# Edits to a nanobody against an archaeal JAB1/MPN/MOV34 protein

The target is a JAB1/MPN/MOV34 metalloenzyme domain-containing protein from a Thermoproteota archaeon.

Target sequence: MSLDEVLSIEIPKEQMESLLEESRKSSEEIEALLFGKFEGRRAVVTSVKMLKYSERSSSHFLINPFFLSKSLLEADEIGLELVGIFHSHPAPPRPSVLDLKFMELNPVVWVIADSTKMEVKAYFWLEAP

Starting nanobody, numbered sequentially along the chain: EVQLLESGGGLVQAGDSLRLSCAASGRSVSDYIMGWFRQAPGKEREFVAAIFSSSGSTYYADSVKGRFTISRDNAKNTVYLQMNSLKPEDTAIYYCAAINTWRIEIDGDYFGYGYWGQGTQVTVSS

Folding the sequences together gives this model.
């Protein structure tokens, strides 16, 4: 199915609690890979991989490409897909200019949280061919 | 499966306090993210407060932060919303929710997916 506008992402309570608590505790931005499957136009998360400081760039939201490639291969081996990327910052939950650049390269759901409050938005960048 | 019943709503004056209760049966409130949502006439349902299942961490909408407090009594299987310094803009139907999954719509608002009570009316007159 290549008529692929994703309408929503679903995250189980345990994973969402973990993401939001880590966002609240950390004075720095956090990132996580959201694995699961697309079920029609719904991205359904079943597994979350939180990025450690050493697995992300220190000054921006960019995921280390080697680590991303390794994580994608590991997920594929067990039948999971990357359905989203979680990112938090202490600001309104909108993509930064740098985020928009990486959303174009990674056409998955982007879940962006304001780490100072329980405010979350989801974005899906679908560029026309 | 959990059933939720809200109570404690009513008509109050600006500046007053109210405490809402959400009594649960069927499952423990500690099995869910427990939350309060509200819907004013002509508006979309909005998040008010939540308490996480395992950690007990609490979260609040900016509009109620510092005035409202969510708490949980596991022995009574009940969640509370203490609402202080009420304002006319707090007028709404308040819903208790037991949330097992978050659904986040693309370019939209997010909401919990799970079980909901019938709601209790809070009216704040000036």
């Amino acid at each position: 199915m290549s008529l692929d506008e994703v309408l929503s992402i679903e995250i189980p309570k345990e994973q969402m609690e973990s993401l939001l608590e880590e966002s609240r505790k950390s004075s720095e931005e956090i990132e996580a890979l959201l694995f699961g499957k697309f079920e029609g136009r719904r991205a359904v998360v079943t597994s979350v991989k939180m990025l450690k400081y050493s697995e992300r760039s220190s000054s921006h939201f960019l995921i280390n490409p080697f680590f991303l490639s390794k994580s994608l291969l590991e997920a594929d081996e067990i039948g999971l897909e990357l359905v989203g990327i979680f990112h938090s910052h202490p600001a309104p939950p909108r993509p930064s200019v740098l985020d928009l650049k990486f959303m174009e390269l990674n056409p998955v759901v982007w879940v962006i949280a304001d780490s100072t409050k329980m405010e979350v938005k989801a974005y899906f960048w679908l560029e026309a061919p | 499966e959990v059933q939720l019943l809200e109570s404690g709503g009513g008509l109050v004056q600006a500046g007053d306090s109210l405490r809402l209760s959400c009594a649960a049966s069927g499952r423990s409130v500690s099995d869910y993210i427990m939350g309060w949502f509200r819907q004013a006439p002509g508006k979309e349902r909005e998040f008010v407060a939540a308490i996480f299942s395992s950690s007990g961490s609490t979260y609040y909408a900016d509009s109620v932060k510092g005035r409202f407090t969510i708490s949980r009594d596991n022995a009574k299987n009940t969640v509370y919303l203490q609402m202080n310094s009420l304002k006319p803009e707090d007028t709404a139907i308040y819903y208790c929710a037991a949330i097992n999954t978050w659904r986040i719509e693309i370019d939209g608002d997010y909401f919990g997916y799970g079980y909901w009570g019938q709601g209790t009316q809070v009216t704040v007159s000036s």

All structures and binding effects described here are computed predictions, not experimental measurements.

## Design 1: Tyr59Trp

Tyr59Trp, in the binder's CDR2, increases predicted affinity. Tyrosine lies against target Arg24 and Met118; tryptophan keeps both and also reaches Leu20 and Lys117. The larger ring probably covers more of the nonpolar surface between the target's helix and its Met118 loop. This design becomes the running best.

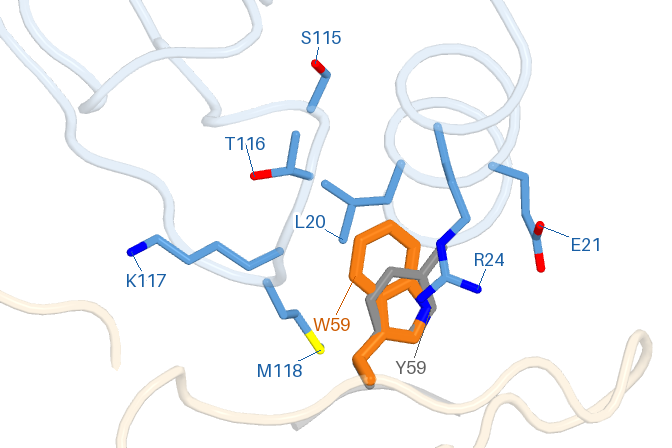
Tyr59Trp near target Leu20, Arg24, Lys117 and Met118, with the old side chain gray, the new one orange and target residues blue. Each close-up shows one of several predicted models, with close polar atoms joined by dashes; the discussion ignores those that don't recur across predictions.

## Design 2: Ser54Gly/Ser55Thr

With Ser54Gly/Ser55Thr in CDR2, predicted affinity is essentially unchanged. Glycine gives up the serine's hydrogen bond to target Glu17, while threonine retains a hydroxyl and the bond to target Glu21. The Ser54 bond appears dispensable here. Neither edit is kept.

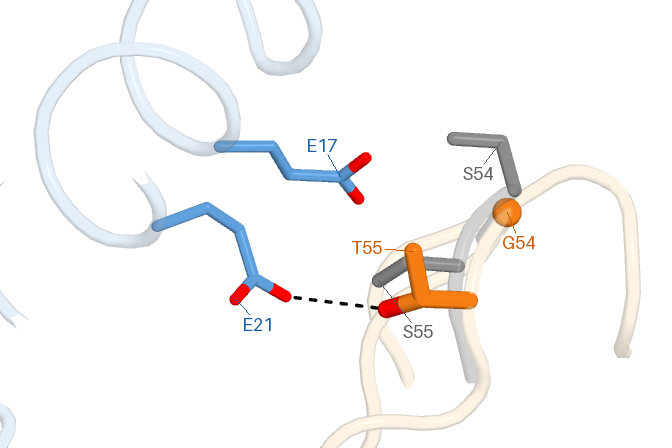
Ser54Gly/Ser55Thr beside target Glu17 and Glu21.

## Design 3: Asn100Phe/Trp102Gln/Ile106Phe

The CDR3 edits Asn100Phe/Trp102Gln/Ile106Phe sharply decrease predicted affinity. The original residues form backbone hydrogen bonds with target Lys13, Ile11 and Leu7, respectively. Binder Trp102 also rests on target Met16 and Met118, and Ile106 on a hydrophobic patch around target Val109. The edited binder cannot be placed reliably, so no single cause can be identified. All three edits are dropped.

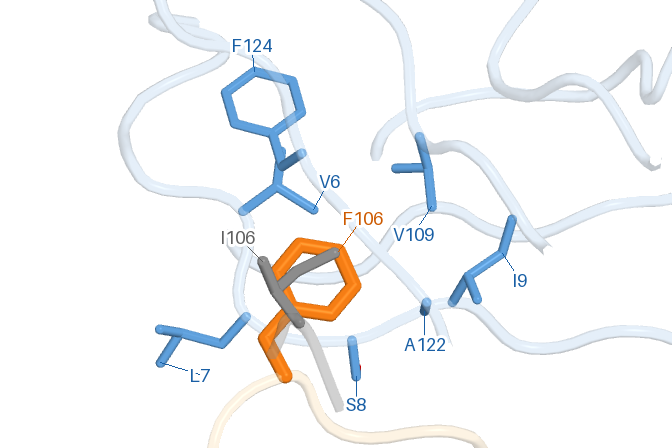
Ile106Phe with target Leu7, Val109, Ala122 and Phe124.

## Design 4: Phe52Leu

Phe52Leu in CDR2 leaves predicted affinity about the same. Phenylalanine contacts target Glu17, Leu20, Glu21 and Met118, whereas leucine reaches only the glutamates. Binder Tyr110 also loses its hydrogen bond to the target's Met118 backbone. Despite these losses, a medium-sized aliphatic side chain seems an adequate substitute. The running best retains Phe52.

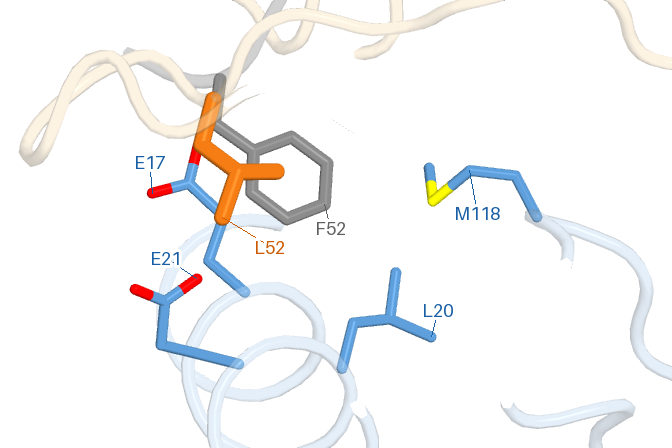
Phe52Leu among target Glu17, Leu20, Glu21 and Met118.

## Design 5: Phe52Tyr

Predicted affinity decreases with Phe52Tyr. The ring touches the same target residues, but binder Thr58 loses its backbone hydrogen bond to target Arg24. The added hydroxyl gains no hydrogen bond to the target and may nudge CDR2 out of position. The edit is discarded.

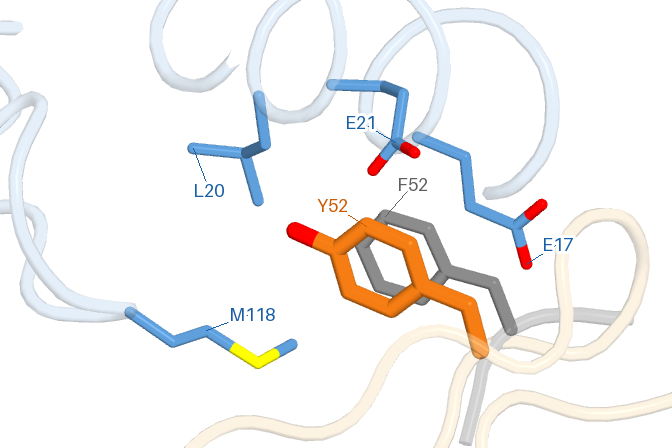
Phe52Tyr against target Glu17, Leu20, Glu21 and Met118.

## Design 6: Trp59Tyr/Arg103Tyr/Ile106Phe

Together, Trp59Tyr/Arg103Tyr/Ile106Phe decrease predicted affinity. Binder Tyr59 gains target Glu21 but loses Leu20 and Lys117. In CDR3, Tyr103 lies on target Ser8 and Glu10 as arginine did, and Phe106 keeps the backbone bond to target Leu7 while trading Tyr123 for Val6, Ser8 and Phe124. Binder Ser57 and Thr58 lose their hydrogen bonds to the target helix.

Undoing design 1 could account for the decrease, so the CDR3 edits cannot be judged separately. None is kept.

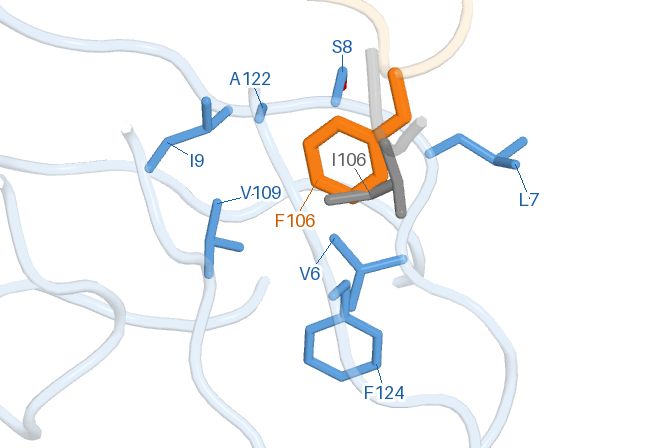
Ile106Phe beside target Val6, Leu7, Ser8, Val109 and Phe124.

## Design 7: Asn100Asp/Trp102Tyr/Tyr110Asn

Asn100Asp/Trp102Tyr/Tyr110Asn, all in CDR3, increase predicted affinity. Binder Asp100 preserves the backbone bond to target Lys13, and Tyr102 preserves both the bond to target Ile11 and the packing on Met16 and Met118. Asn110 still touches target Val120 but lacks the tyrosine's bond to the Met118 backbone. Binder Asp109 loses its salt bridge to target Lys121.

The contacts do not explain the gain, although a negative charge near Lys13 may help. All three edits enter the running best.

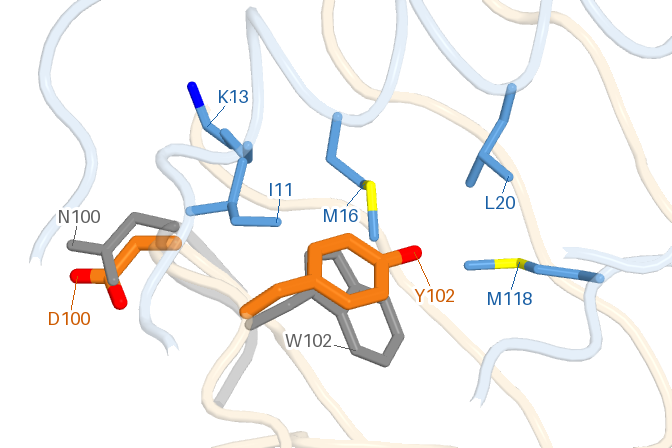
Asn100Asp and Trp102Tyr near target Ile11, Lys13, Met16 and Met118.

## Design 8: Trp59Tyr/Asp100Asn

The reversions Trp59Tyr/Asp100Asn produce a large decrease in predicted affinity. Binder Tyr59 again exchanges target Leu20 and Lys117 for Glu21, and Asn100 has no persistent target contact in place of the Lys13 backbone bond. Binder Thr58 also loses target Arg24, and Tyr102 loses Met118. Both loops seem to sit less securely, and the running best stands.

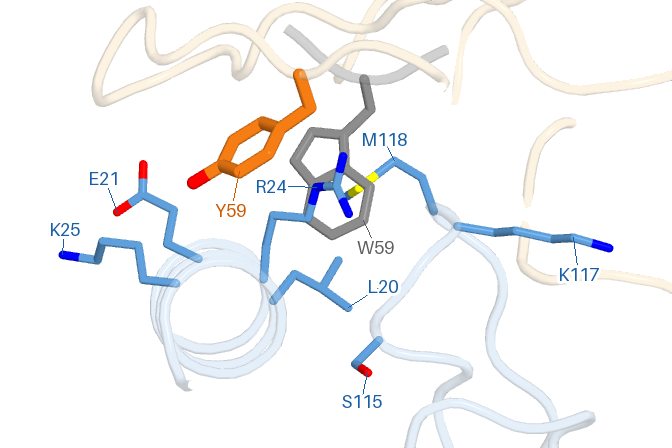
Trp59Tyr near target Leu20, Glu21, Arg24, Lys117 and Met118.

## Design 9: Ile104Met/Asn110Trp

Ile104Met/Asn110Trp in CDR3 decreases predicted affinity. Methionine keeps the contacts with target Ile9 and Ala122 and adds Val111 and Val120, while tryptophan extends beyond Val120 to Leu20 and Met118. However, binder Trp59 loses target Lys117, and Tyr102 loses Met118. The new side chains may crowd neighbors that already cover this surface. Both edits are discarded.

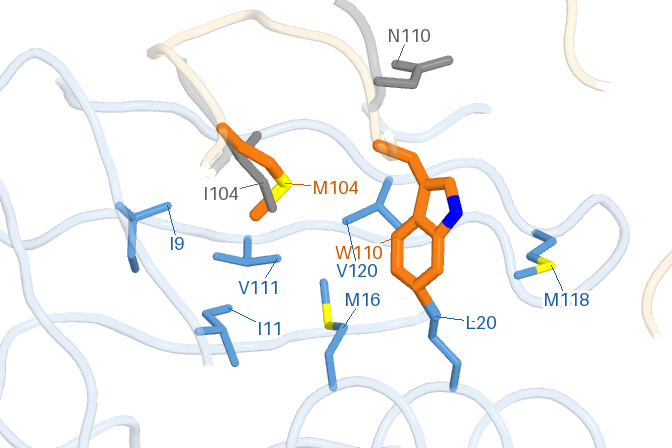
Ile104Met/Asn110Trp with target Ile9, Leu20, Val111, Met118 and Val120.

## Design 10: Trp59Tyr

Made alone, Trp59Tyr decreases predicted affinity. The smaller ring keeps target Arg24 and Met118 but gives up Leu20 and Lys117, and binder Tyr102 loses Met118. This mirrors design 1, and Trp59 stays.

The decrease is smaller than in design 8, which differs only by Asp100Asn. Aspartate therefore appears to contribute in this setting, possibly through attraction to target Lys13.

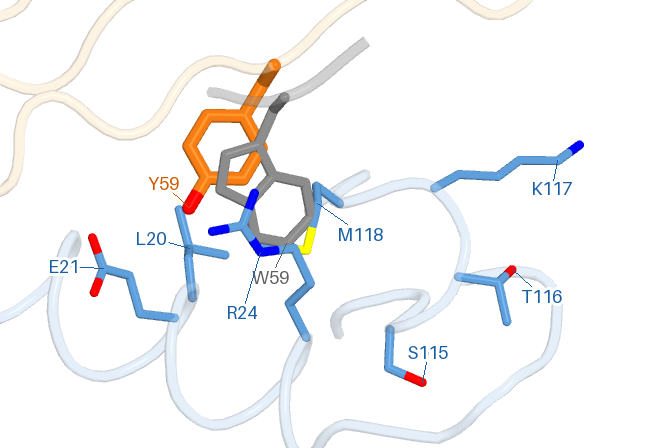
Trp59Tyr beside target Leu20, Arg24, Lys117 and Met118.

## Design 11: Phe52Ala

Predicted affinity decreases with Phe52Ala. Alanine only grazes target Glu17 and loses the ring's contacts with Leu20, Glu21 and Met118. Binder Trp59 and Tyr102 also lose target Lys117 and Met118, respectively. A methyl group probably leaves a gap that leucine is large enough to partly fill. The edit is not kept.

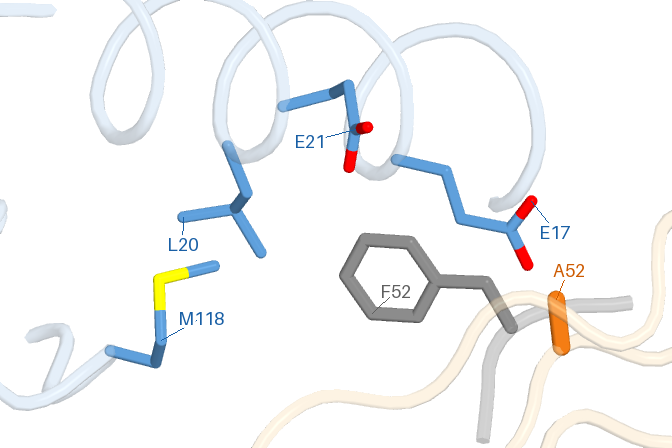
Phe52Ala facing target Glu17, Leu20, Glu21 and Met118.

## Design 12: Ile33Arg/Asn110Tyr

Ile33Arg/Asn110Tyr greatly decreases predicted affinity. Binder Ile33, in CDR1, lies against target Lys13 and Glu17, and Asn110 against Val120; after the edits, no dependable binding arrangement emerges. Because earlier designs accommodate Tyr110, arginine is the likelier cause, perhaps through its bulk or repulsion from Lys13, but it is not tested alone. Both edits are dropped.

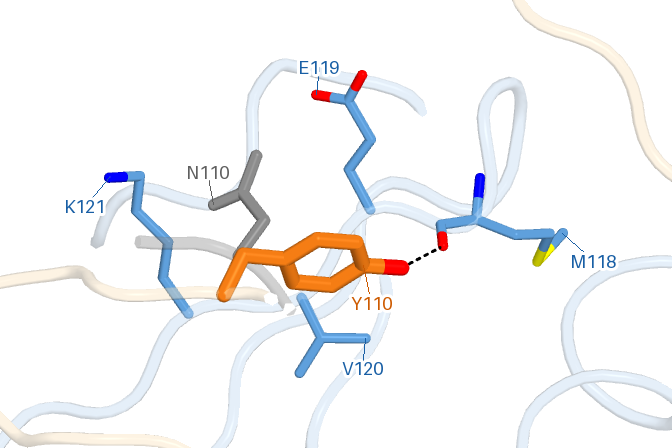
Asn110Tyr near target Met118, Glu119, Val120 and Lys121.

## Design 13: Ile33Thr/Phe52Leu

With Ile33Thr/Phe52Leu, predicted affinity increases greatly. Threonine replaces the isoleucine's packing on target Lys13 and Glu17 with a hydrogen bond to Glu17. Leucine keeps target Glu17, Glu21 and Met118 but loses Leu20, and binder Ser53 gains a hydrogen bond to Lys13.

A small hydroxyl side chain plausibly suits this charged stretch of helix. Phe52Leu alone makes little difference in design 4, but the surrounding sequence has since changed, so the credit belongs to the pair. This design becomes the running best.

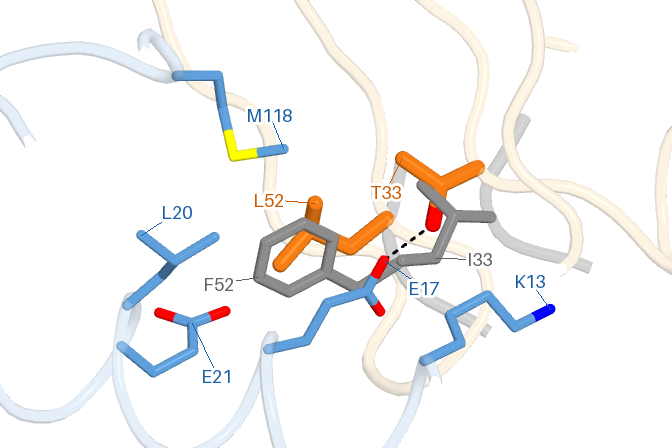
Ile33Thr/Phe52Leu with target Lys13, Glu17, Leu20, Glu21 and Met118.

## Design 14: Tyr32Leu

Tyr32Leu in CDR1 has little effect on predicted affinity. Either side chain only brushes target Lys13, consistent with a position at the interface's edge. The running best keeps Tyr32.

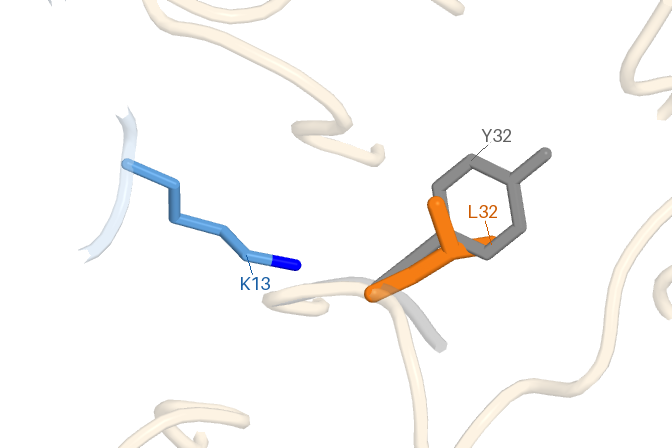
Tyr32Leu near target Lys13.

## Design 15: Leu52Gly/Ser57Pro/Arg103Pro

A large decrease in predicted affinity follows Leu52Gly/Ser57Pro/Arg103Pro. The edits remove side chains that pack on the target helix and Met118, hydrogen-bond to Glu21 and form a salt bridge with Glu10, respectively. The resulting complex is too uncertain to interpret. Glycine may leave a cavity, and the prolines may distort CDR2 and the strand-pairing stretch of CDR3. None is carried forward.

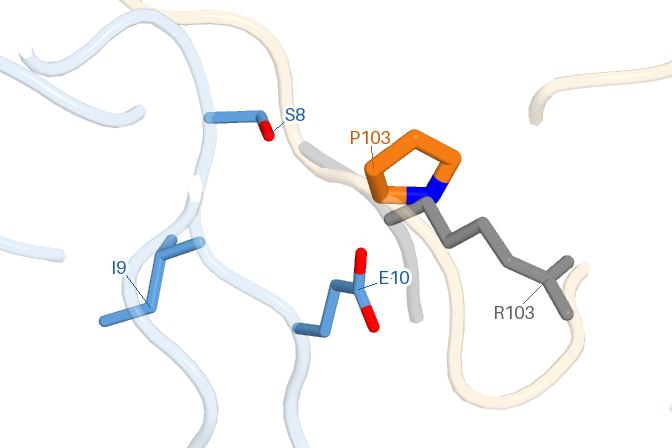
Arg103Pro alongside target Ser8, Ile9 and Glu10.

## Design 16: Ser54Val/Tyr102Met

Ser54Val/Tyr102Met decreases predicted affinity steeply. Binder position 54 makes only marginal contact with target Glu17 before and after. Met102 keeps the backbone bond to target Ile11 and the contact with Met16, and gains Val120. It loses the tyrosine's packing on Ile11, Lys13, Glu17 and Leu20, along with the hydrogen bond to Glu17.

A new backbone bond from binder Gly108 to target Lys121 does not compensate. Loss of the ring is the likelier cause, though it is not isolated. Neither edit is kept.

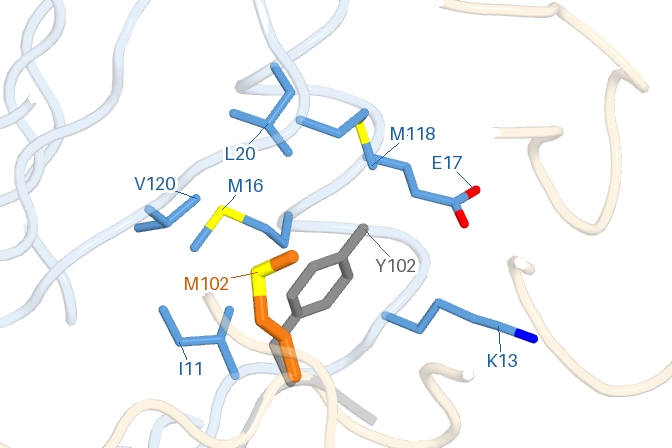
Tyr102Met among target Ile11, Lys13, Met16, Glu17, Leu20 and Val120.

## Overall best design

Design 13 is the overall best. It carries Ile33Thr/Phe52Leu/Tyr59Trp/Asn100Asp/Trp102Tyr/Tyr110Asn, with a confidently modelled interface and much higher predicted affinity than the starting nanobody.

Final sequence: EVQLLESGGGLVQAGDSLRLSCAASGRSVSDYTMGWFRQAPGKEREFVAAILSSSGSTWYADSVKGRFTISRDNAKNTVYLQMNSLKPEDTAIYYCAAIDTYRIEIDGDNFGYGYWGQGTQVTVSS

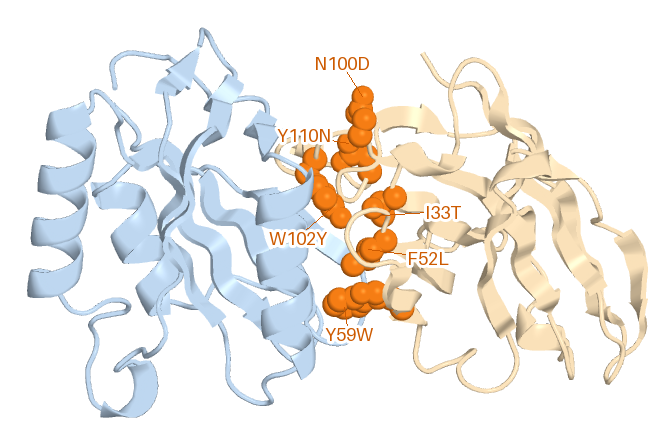
The final complex, with the target pale blue, the binder pale orange and side chains that differ from the start as orange spheres.

## What the predictions favor against this target

The predictions favor a CDR3 that pairs with the target's backbone, through binder Tyr102, Ile104, Ile106 and Asp107 bonding to target Ile11, Ile9, Leu7 and Ala122, respectively. The two isoleucines cover the adjoining hydrophobic surface. Position 102 appears to suit an aromatic ring, with tyrosine also bonding to target Glu17. Aspartate is preferred to asparagine at 100, although it has no steady target contact in the final model.

Along the target helix, small hydroxyl side chains at binder positions 33, 53, 55 and 57 meet Lys13, Glu17 and Glu21. Around target Met118, the predictions favor nonpolar packing, with tryptophan at binder position 59 and leucine or phenylalanine at 52. Binder positions 32 and 54 appear less important.

Edits to avoid are tyrosine at 59 and alanine or tyrosine at 52. Arginine at 33, glutamine or methionine at 102, prolines at 57 and 103, and added bulk at 110 are also suspect, although each appears only alongside other edits. Extra contacts do not reliably increase predicted affinity when existing ones are lost.